# Minibinder variants against ribosomal protein bL17

A phenylalanine lies amid charged side chains at the centre of this site on bL17, a protein of the bacterial large ribosomal subunit. The binder is a 90-residue minibinder. Every structure and binding change here comes from a computer prediction of the interface, and none is measured.

Target sequence: MRHRKKTKSLGRKKGQRKQLLRNLAESLIIEESIKTTQAKAKELQKFIEPLITQSKEGDKNAERYLFSELGDKSEAVEKLIDDLGHRFEERPGGYTRIIKLTARDSDGAERALIEFVE

Starting binder: DFMEHLQLIAEQGLKTGQKEQYFNVFFIHVILFLVPDDDEEDYEEEGENPDPEVEALARRYFNLFLAAIERGESPDEISERFLEELRRFQ

The binder's helix 2 crosses that phenylalanine, target Phe47, and nearby Pro50. Helix 1 lies against target Tyr65, and the loop leading to helix 3 reaches target Arg17. The starting binder is the first running best, and each mutant is built on the running best and compared with it.

1. V25Y/D37W/Y43L changes binder Val25, which rests on target Phe47 and Pro50; loop Asp37, which forms a salt bridge with target Arg17; and helix 3 Tyr43, which grazes that arginine. The mutant is predicted to bind far worse. It has no reliable placement, so new contacts are unknown. Crowding at position 25 and loss of the salt bridge are both plausible causes.

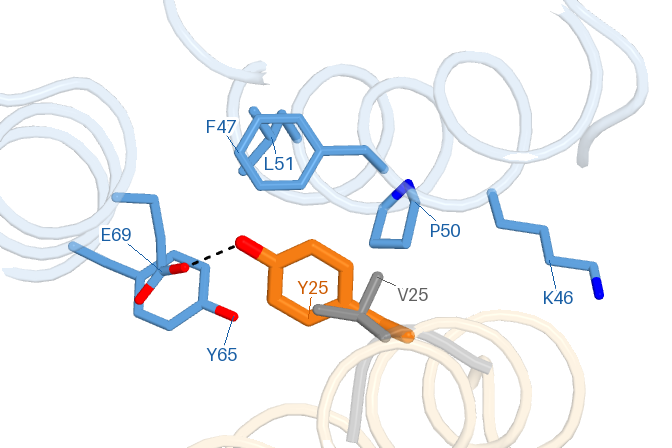
V25Y, with the old side chain gray and the new one orange, among target residues in blue, including Phe47, Pro50 and Tyr65. The close-ups each come from a single predicted structure, whose polar contacts are dashed; only those that persist from model to model count as bonds in the text.

2. V35I/D38L alters the binder's loop, where Val35 leans on target Arg17 and Asp38 has no lasting contact. Predicted affinity declines steeply from the running best. Ile35 trades packing for a backbone hydrogen bond to target Arg17, and binder Leu32 and Glu40 gain contacts. These changes do not explain the drop.

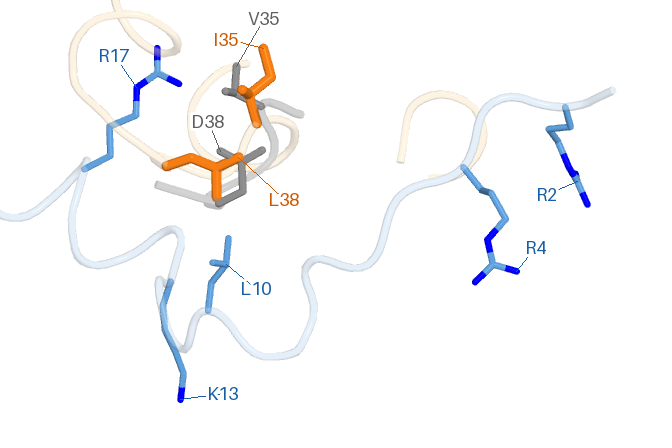
V35I/D38L with target Leu10, Lys13 and Arg17.

3. V35W/D39E again replaces the binder valine beside target Arg17, and lengthens Asp39, a loop residue without a steady partner. The computed call is that binding is sharply down. No dependable complex emerges. Tryptophan may be too bulky here, though its effect cannot be separated from that of D39E.

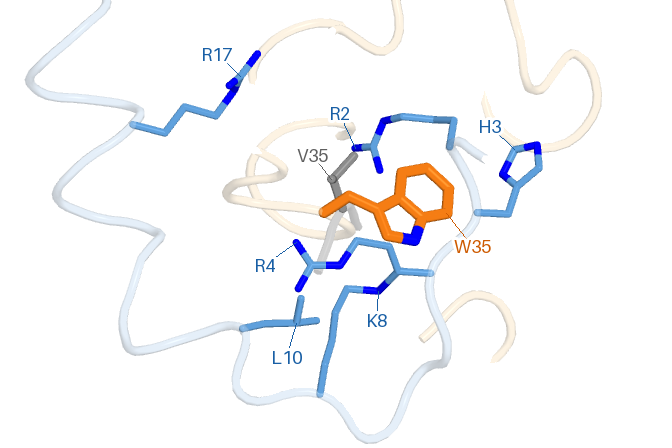
V35W with target Lys8, Leu10 and Arg17.

4. V25L/Y43F enlarges the binder valine over target Phe47 and Pro50 and removes the hydroxyl from the tyrosine skimming target Arg17. Modelled in complex, it seems about equal as a binder and is not kept. Leu25 additionally reaches target Glu69, and Phe43 meets target Arg17, Leu20 and Lys40. Binder Tyr22 and Val35 lose some packing, so gains and losses may cancel.

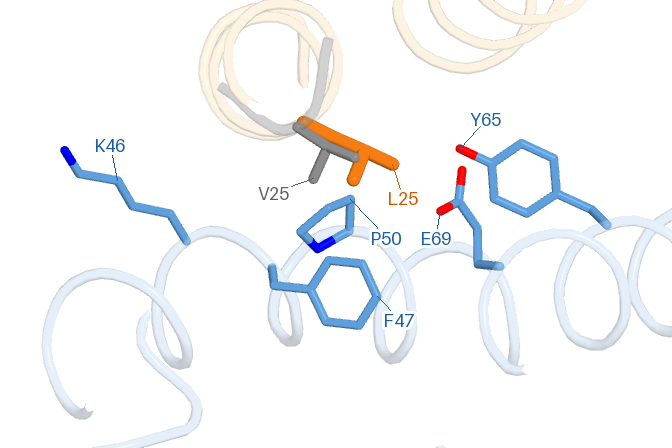
V25L with target Phe47, Pro50 and Glu69.

5. V25A, on its own, trims the binder side chain covering target Phe47 and Pro50. The swap is expected to make the binder less sticky toward the target. The pose shifts, and Ala25 only brushes target Pro50 and Tyr65. A methyl group is probably too small to fill this nonpolar patch.

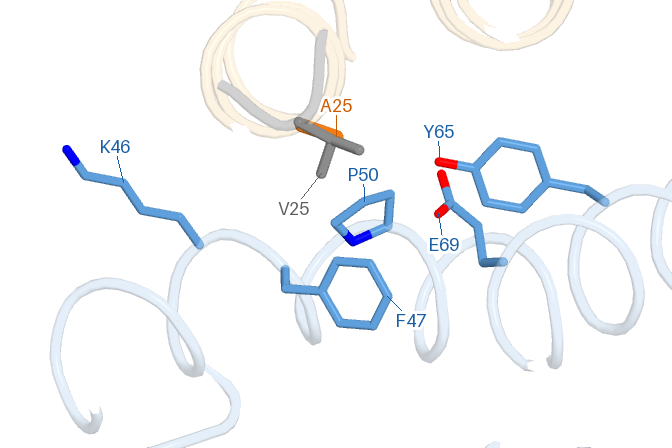
V25A with target Phe47, Pro50 and Tyr65.

6. Y22M/E44Q/E48Q replaces helix 2 Tyr22, which sits against target Pro50, Gln54 and Tyr65 and hydrogen-bonds to Gln54, and neutralizes two helix 3 glutamates that graze target Ala39. In prediction, the mutant looks like a long step backward. Its position on the target is unresolved. Loss of the aromatic ring is a likely cause, but the charge changes may contribute.

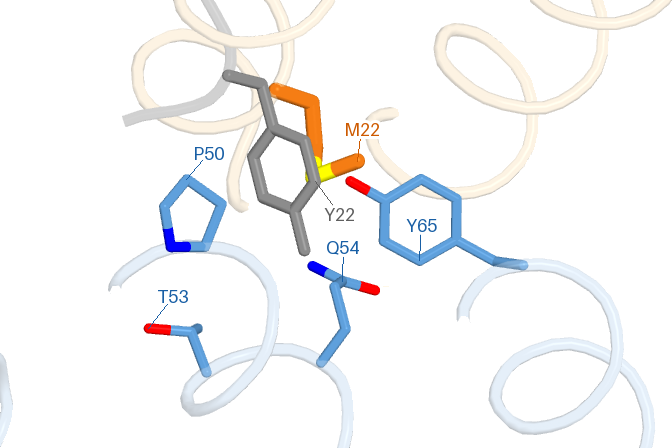
Y22M with target Pro50, Gln54 and Tyr65.

7. Q21W/Y43E changes the binder tyrosine near target Arg17 along with helix 2 Gln21, which touches target Glu49 and hydrogen-bonds to target Thr53 and the Pro92 backbone. This mutant is predicted to bind much worse, and no trustworthy pose results. Tryptophan probably cannot reproduce the amide's hydrogen bonds, while the new glutamate could be repelled by target Glu43.

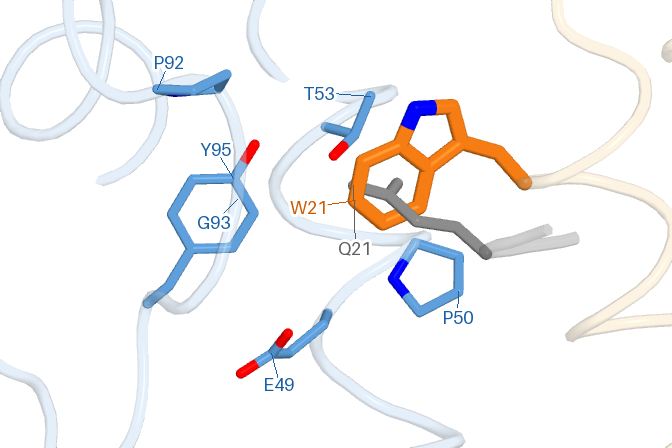
Q21W with target Glu49, Thr53 and Pro92.

8. V25K puts lysine where the binder's valine meets target Phe47 and Pro50. Computed affinity falls far below the running best, and the binder finds no settled position. Since this swap stands alone, the likely reason is the cost of burying a long, charged side chain against a nonpolar surface.

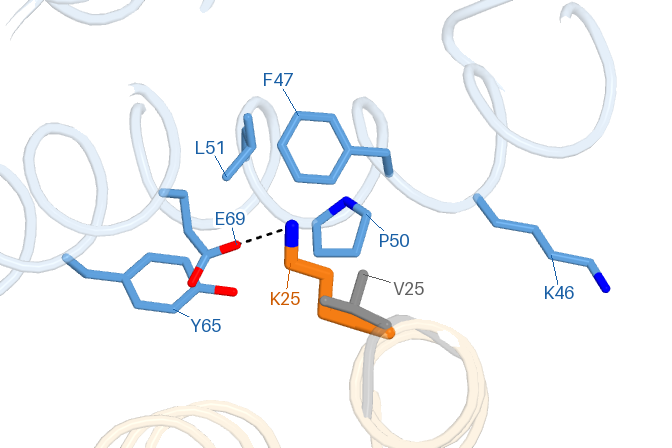
V25K with target Lys46, Phe47 and Pro50.

9. Q21K/I28Y/D42A changes binder Gln21, the partner of target Thr53 and Pro92; helix 2 Ile28, which lies against target Glu43, Lys46 and Phe47; and helix 3 Asp42, which has no regular contact. The prediction is that binding is far down. The pose is too uncertain to read. Tyrosine may overfill the space at 28, or lysine may disrupt the hydrogen bonds at 21.

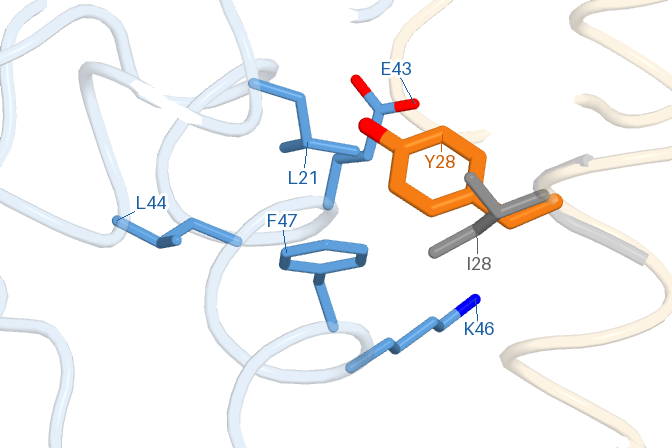
I28Y, with the mutant laid onto the earlier design's pose, beside target Glu43, Lys46 and Phe47.

10. H5Y/Y43W replaces helix 1 His5, hydrogen-bonded to target Ser68 and Glu69, and the binder tyrosine lightly touching target Arg17. As modelled, it seems a much weaker binder. Trp43 spreads across target Arg17, Leu20, Leu21, Ala39, Lys40 and Glu43, but Tyr5 loses the Ser68 bond, the pose moves, and binder Leu8 leaves target Tyr65. The added packing apparently cannot offset the disturbance to helix 1.

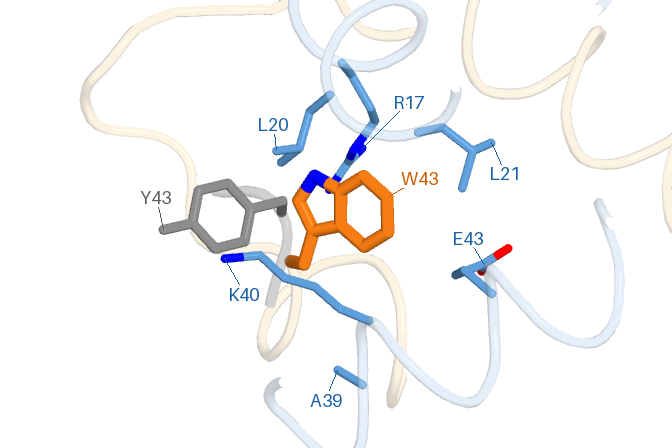
Y43W with target Arg17, Leu20, Leu21 and Lys40.

11. Y22T/E46R shrinks the binder residue set among target Pro50, Gln54 and Tyr65, and reverses a helix 3 charge that has no stable partner. Frankly, the predicted result is a major setback. No credible pose remains. Together with the Y22M mutant, this suggests that position 22 needs its ring, although neither swap is tested alone.

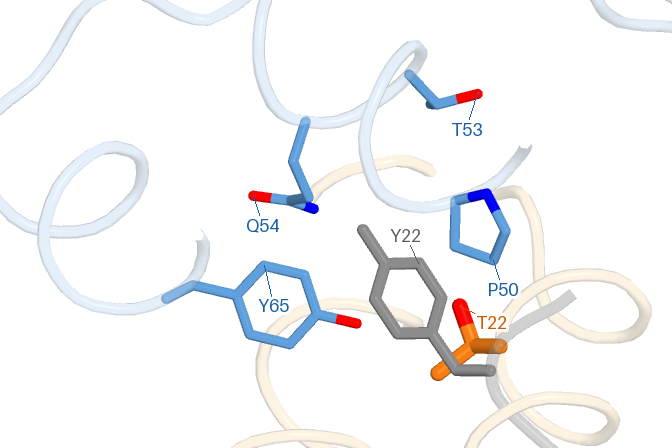
Y22T with target Pro50, Gln54 and Tyr65.

12. H5Y/I28L/L32V changes binder His5 at target Ser68 and Glu69, Ile28 at target Glu43, Lys46 and Phe47, and helix 2 Leu32, which skims target Arg17. The mutant is expected to bind far worse. In a shifted pose, Leu28 keeps target Phe47 but exchanges Glu43 and Lys46 for Leu21, and Val32 meets target Lys14. Binder Leu8 again leaves target Tyr65, hinting that the shared H5Y swap unsettles helix 1.

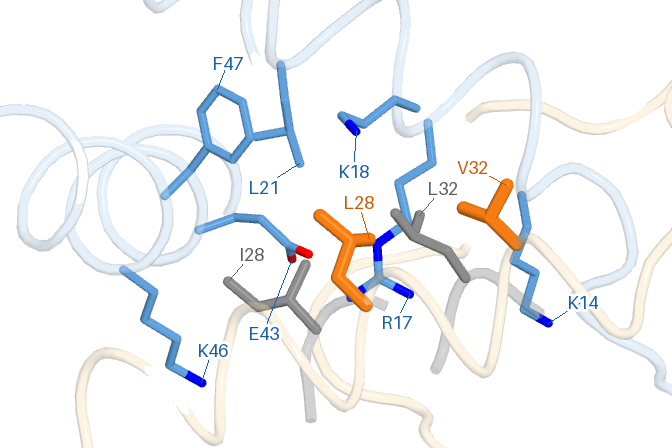
I28L/L32V with target Lys14, Arg17, Leu21 and Phe47.

13. L8E places an acid in helix 1, where leucine rests on target Tyr65. Modelled affinity shows a large decline from the running best, with no well-defined complex. A carboxylate prefers water and is probably a poor cover for the target's aromatic ring.

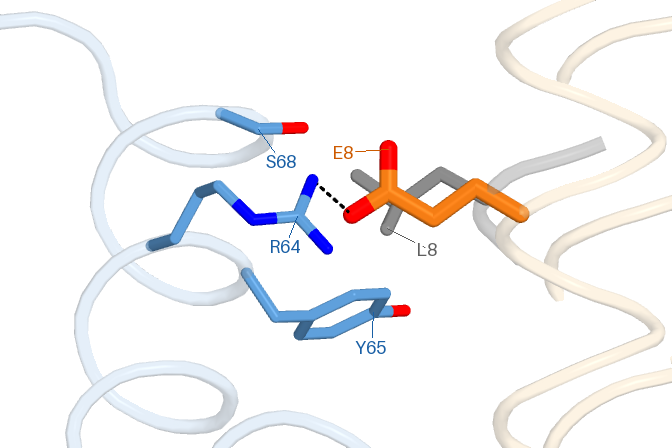
L8E with target Arg64, Tyr65 and Ser68.

14. L8I/I28V reshapes the binder leucine on target Tyr65 and shortens the isoleucine on target Glu43, Lys46 and Phe47. The call here is that predicted binding is down. Ile8 hardly reaches target Tyr65, Val28 loses target Phe47, and binder Gln21 loses its bond to target Pro92. Both new side chains seem to lack the reach for their aromatic partners.

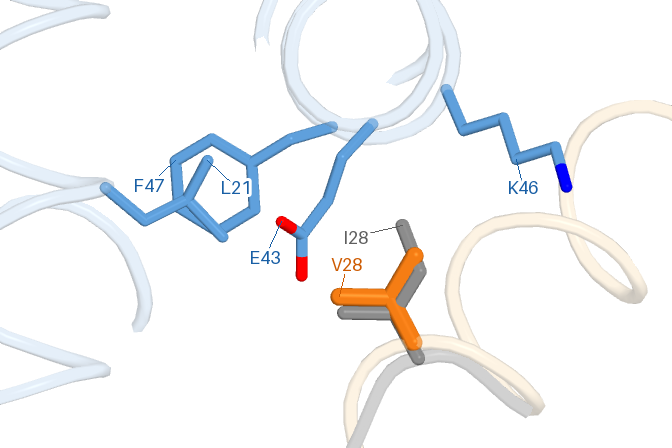
I28V with target Glu43, Lys46 and Phe47.

15. L8F substitutes an aromatic ring for the binder leucine against target Tyr65. The modelled mutant seems a stronger binder and becomes the running best. Phe8 holds target Tyr65 and adds Arg64, while binder Leu32 gains target Lys18. The broad, flat ring probably covers the tyrosine and adjacent arginine more fully than leucine or isoleucine can, without glutamate's charge.

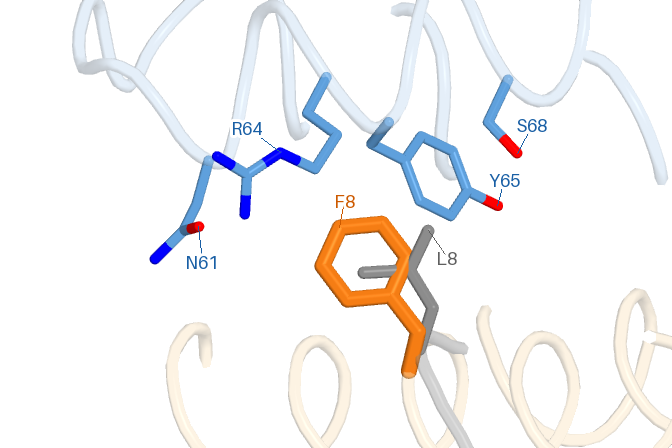
L8F with target Asn61, Arg64 and Tyr65.

16. Y22F/I31R removes the binder hydroxyl bonded to target Gln54 and puts arginine at a helix 2 position with no consistent contact. The pair is predicted to make the binder stickier and is carried forward with L8F. The pose adjusts, and Phe22 retains target Pro50, Gln54 and Tyr65, so the hydroxyl appears dispensable. Arg31 forms a salt bridge with target Glu43, which may outweigh its closeness to the target's positive Lys46. Neither swap can be credited alone.

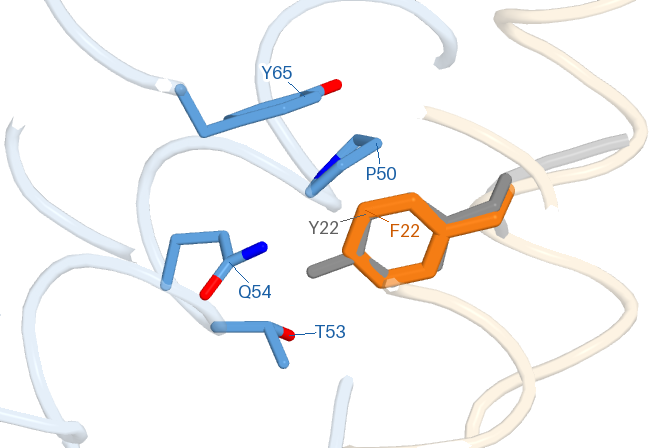
Y22F with target Pro50, Gln54 and Tyr65.

17. D38G/E44W/G47A changes the binder's unengaged loop Asp38 and two helix 3 residues: Glu44, now salt-bridged to target Lys40, and Gly47, which grazes target Glu43 and Lys46. The mutant looks like an improvement in predicted binding, and all three swaps are kept. With the pose shifted, Trp44 lies against target Leu21, Leu24, Lys40 and Glu43, Ala47 meets target Glu43, and Gly38 brushes target Arg17. Covering the leucines may more than repay the lost salt bridge, though a more flexible loop or steadier helix could also help.

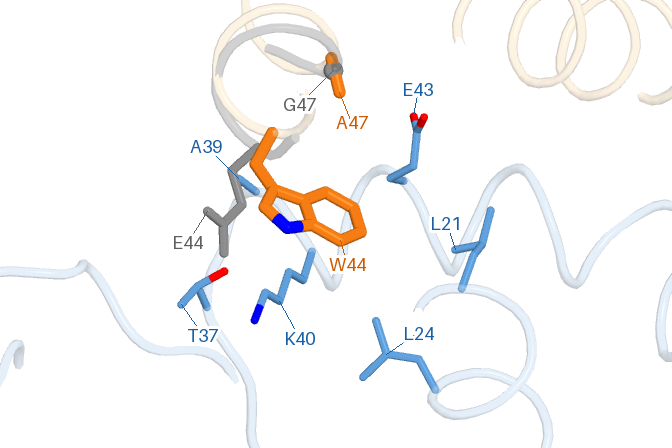
E44W/G47A with target Leu21, Leu24, Lys40 and Glu43.

18. Q12V/Q21S/W44Y replaces helix 1 Gln12, hydrogen-bonded to target Gln54; binder Gln21, bonded to target Thr53 and Pro92; and the tryptophan on target Leu21 and Leu24. The mutant is computed to bind worse and is set aside. Val12 touches target Gln54 without bonding, Ser21 only skims target Pro50, and Tyr44 misses both leucines. Any of these losses could account for the decline, despite a new salt bridge from binder Glu41 to target Lys40.

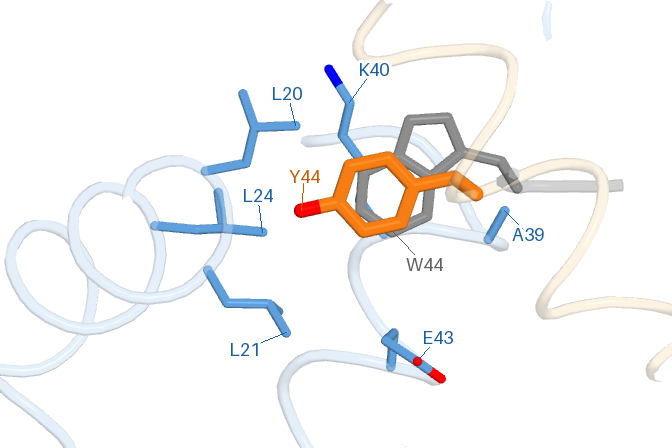
W44Y with target Leu21, Leu24, Ala39 and Lys40.

The best design overall is mutant 17, which carries L8F/Y22F/I31R/D38G/E44W/G47A. It is predicted to bind far better than the start, with a confidently modelled interface.

Final binder: DFMEHLQFIAEQGLKTGQKEQFFNVFFIHVRLFLVPDGDEEDYWEEAENPDPEVEALARRYFNLFLAAIERGESPDEISERFLEELRRFQ

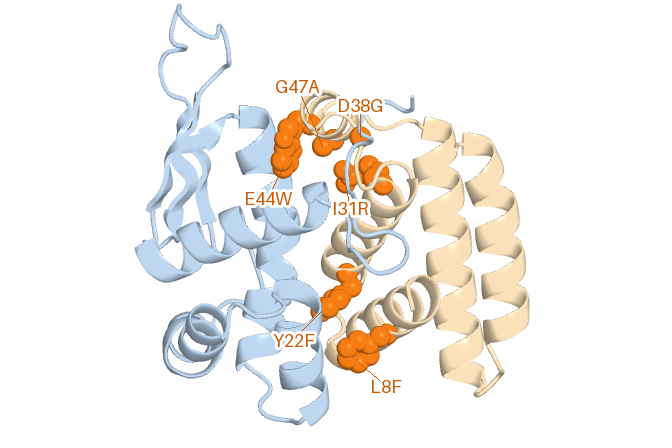
The whole final complex, with the target pale blue, the binder pale orange and side chains that differ from the start as orange spheres.

The predictions favor a nonpolar core of closely fitted side chains. On the binder, that means phenylalanine at 8 against target Asn61, Arg64 and Tyr65, an aromatic ring at 22 between target Pro50 and Tyr65, valine or perhaps leucine at 25 over target Pro50, and isoleucine at 28 on target Phe47. Tryptophan at 44 extends this cover to target Leu21 and Leu24.

Around the core, they favor polar side chains that reach specific partners: binder His5 and His29 to target Glu69, Gln12 to target Gln54, Gln21 to target Thr53 and Pro92, and Arg31 to target Glu43. The loop holds target Arg17 through Val35 and backbone hydrogen bonds.

Single swaps argue against an acid at binder position 8 and against lysine or alanine at 25. Combined swaps argue, less firmly, against tyrosine at 5, losing the ring at 22, replacing Gln21 or Ile28, enlarging Val35 and shrinking Trp44. Extra contact elsewhere is not favored when helix 1 loses its packing on target Tyr65.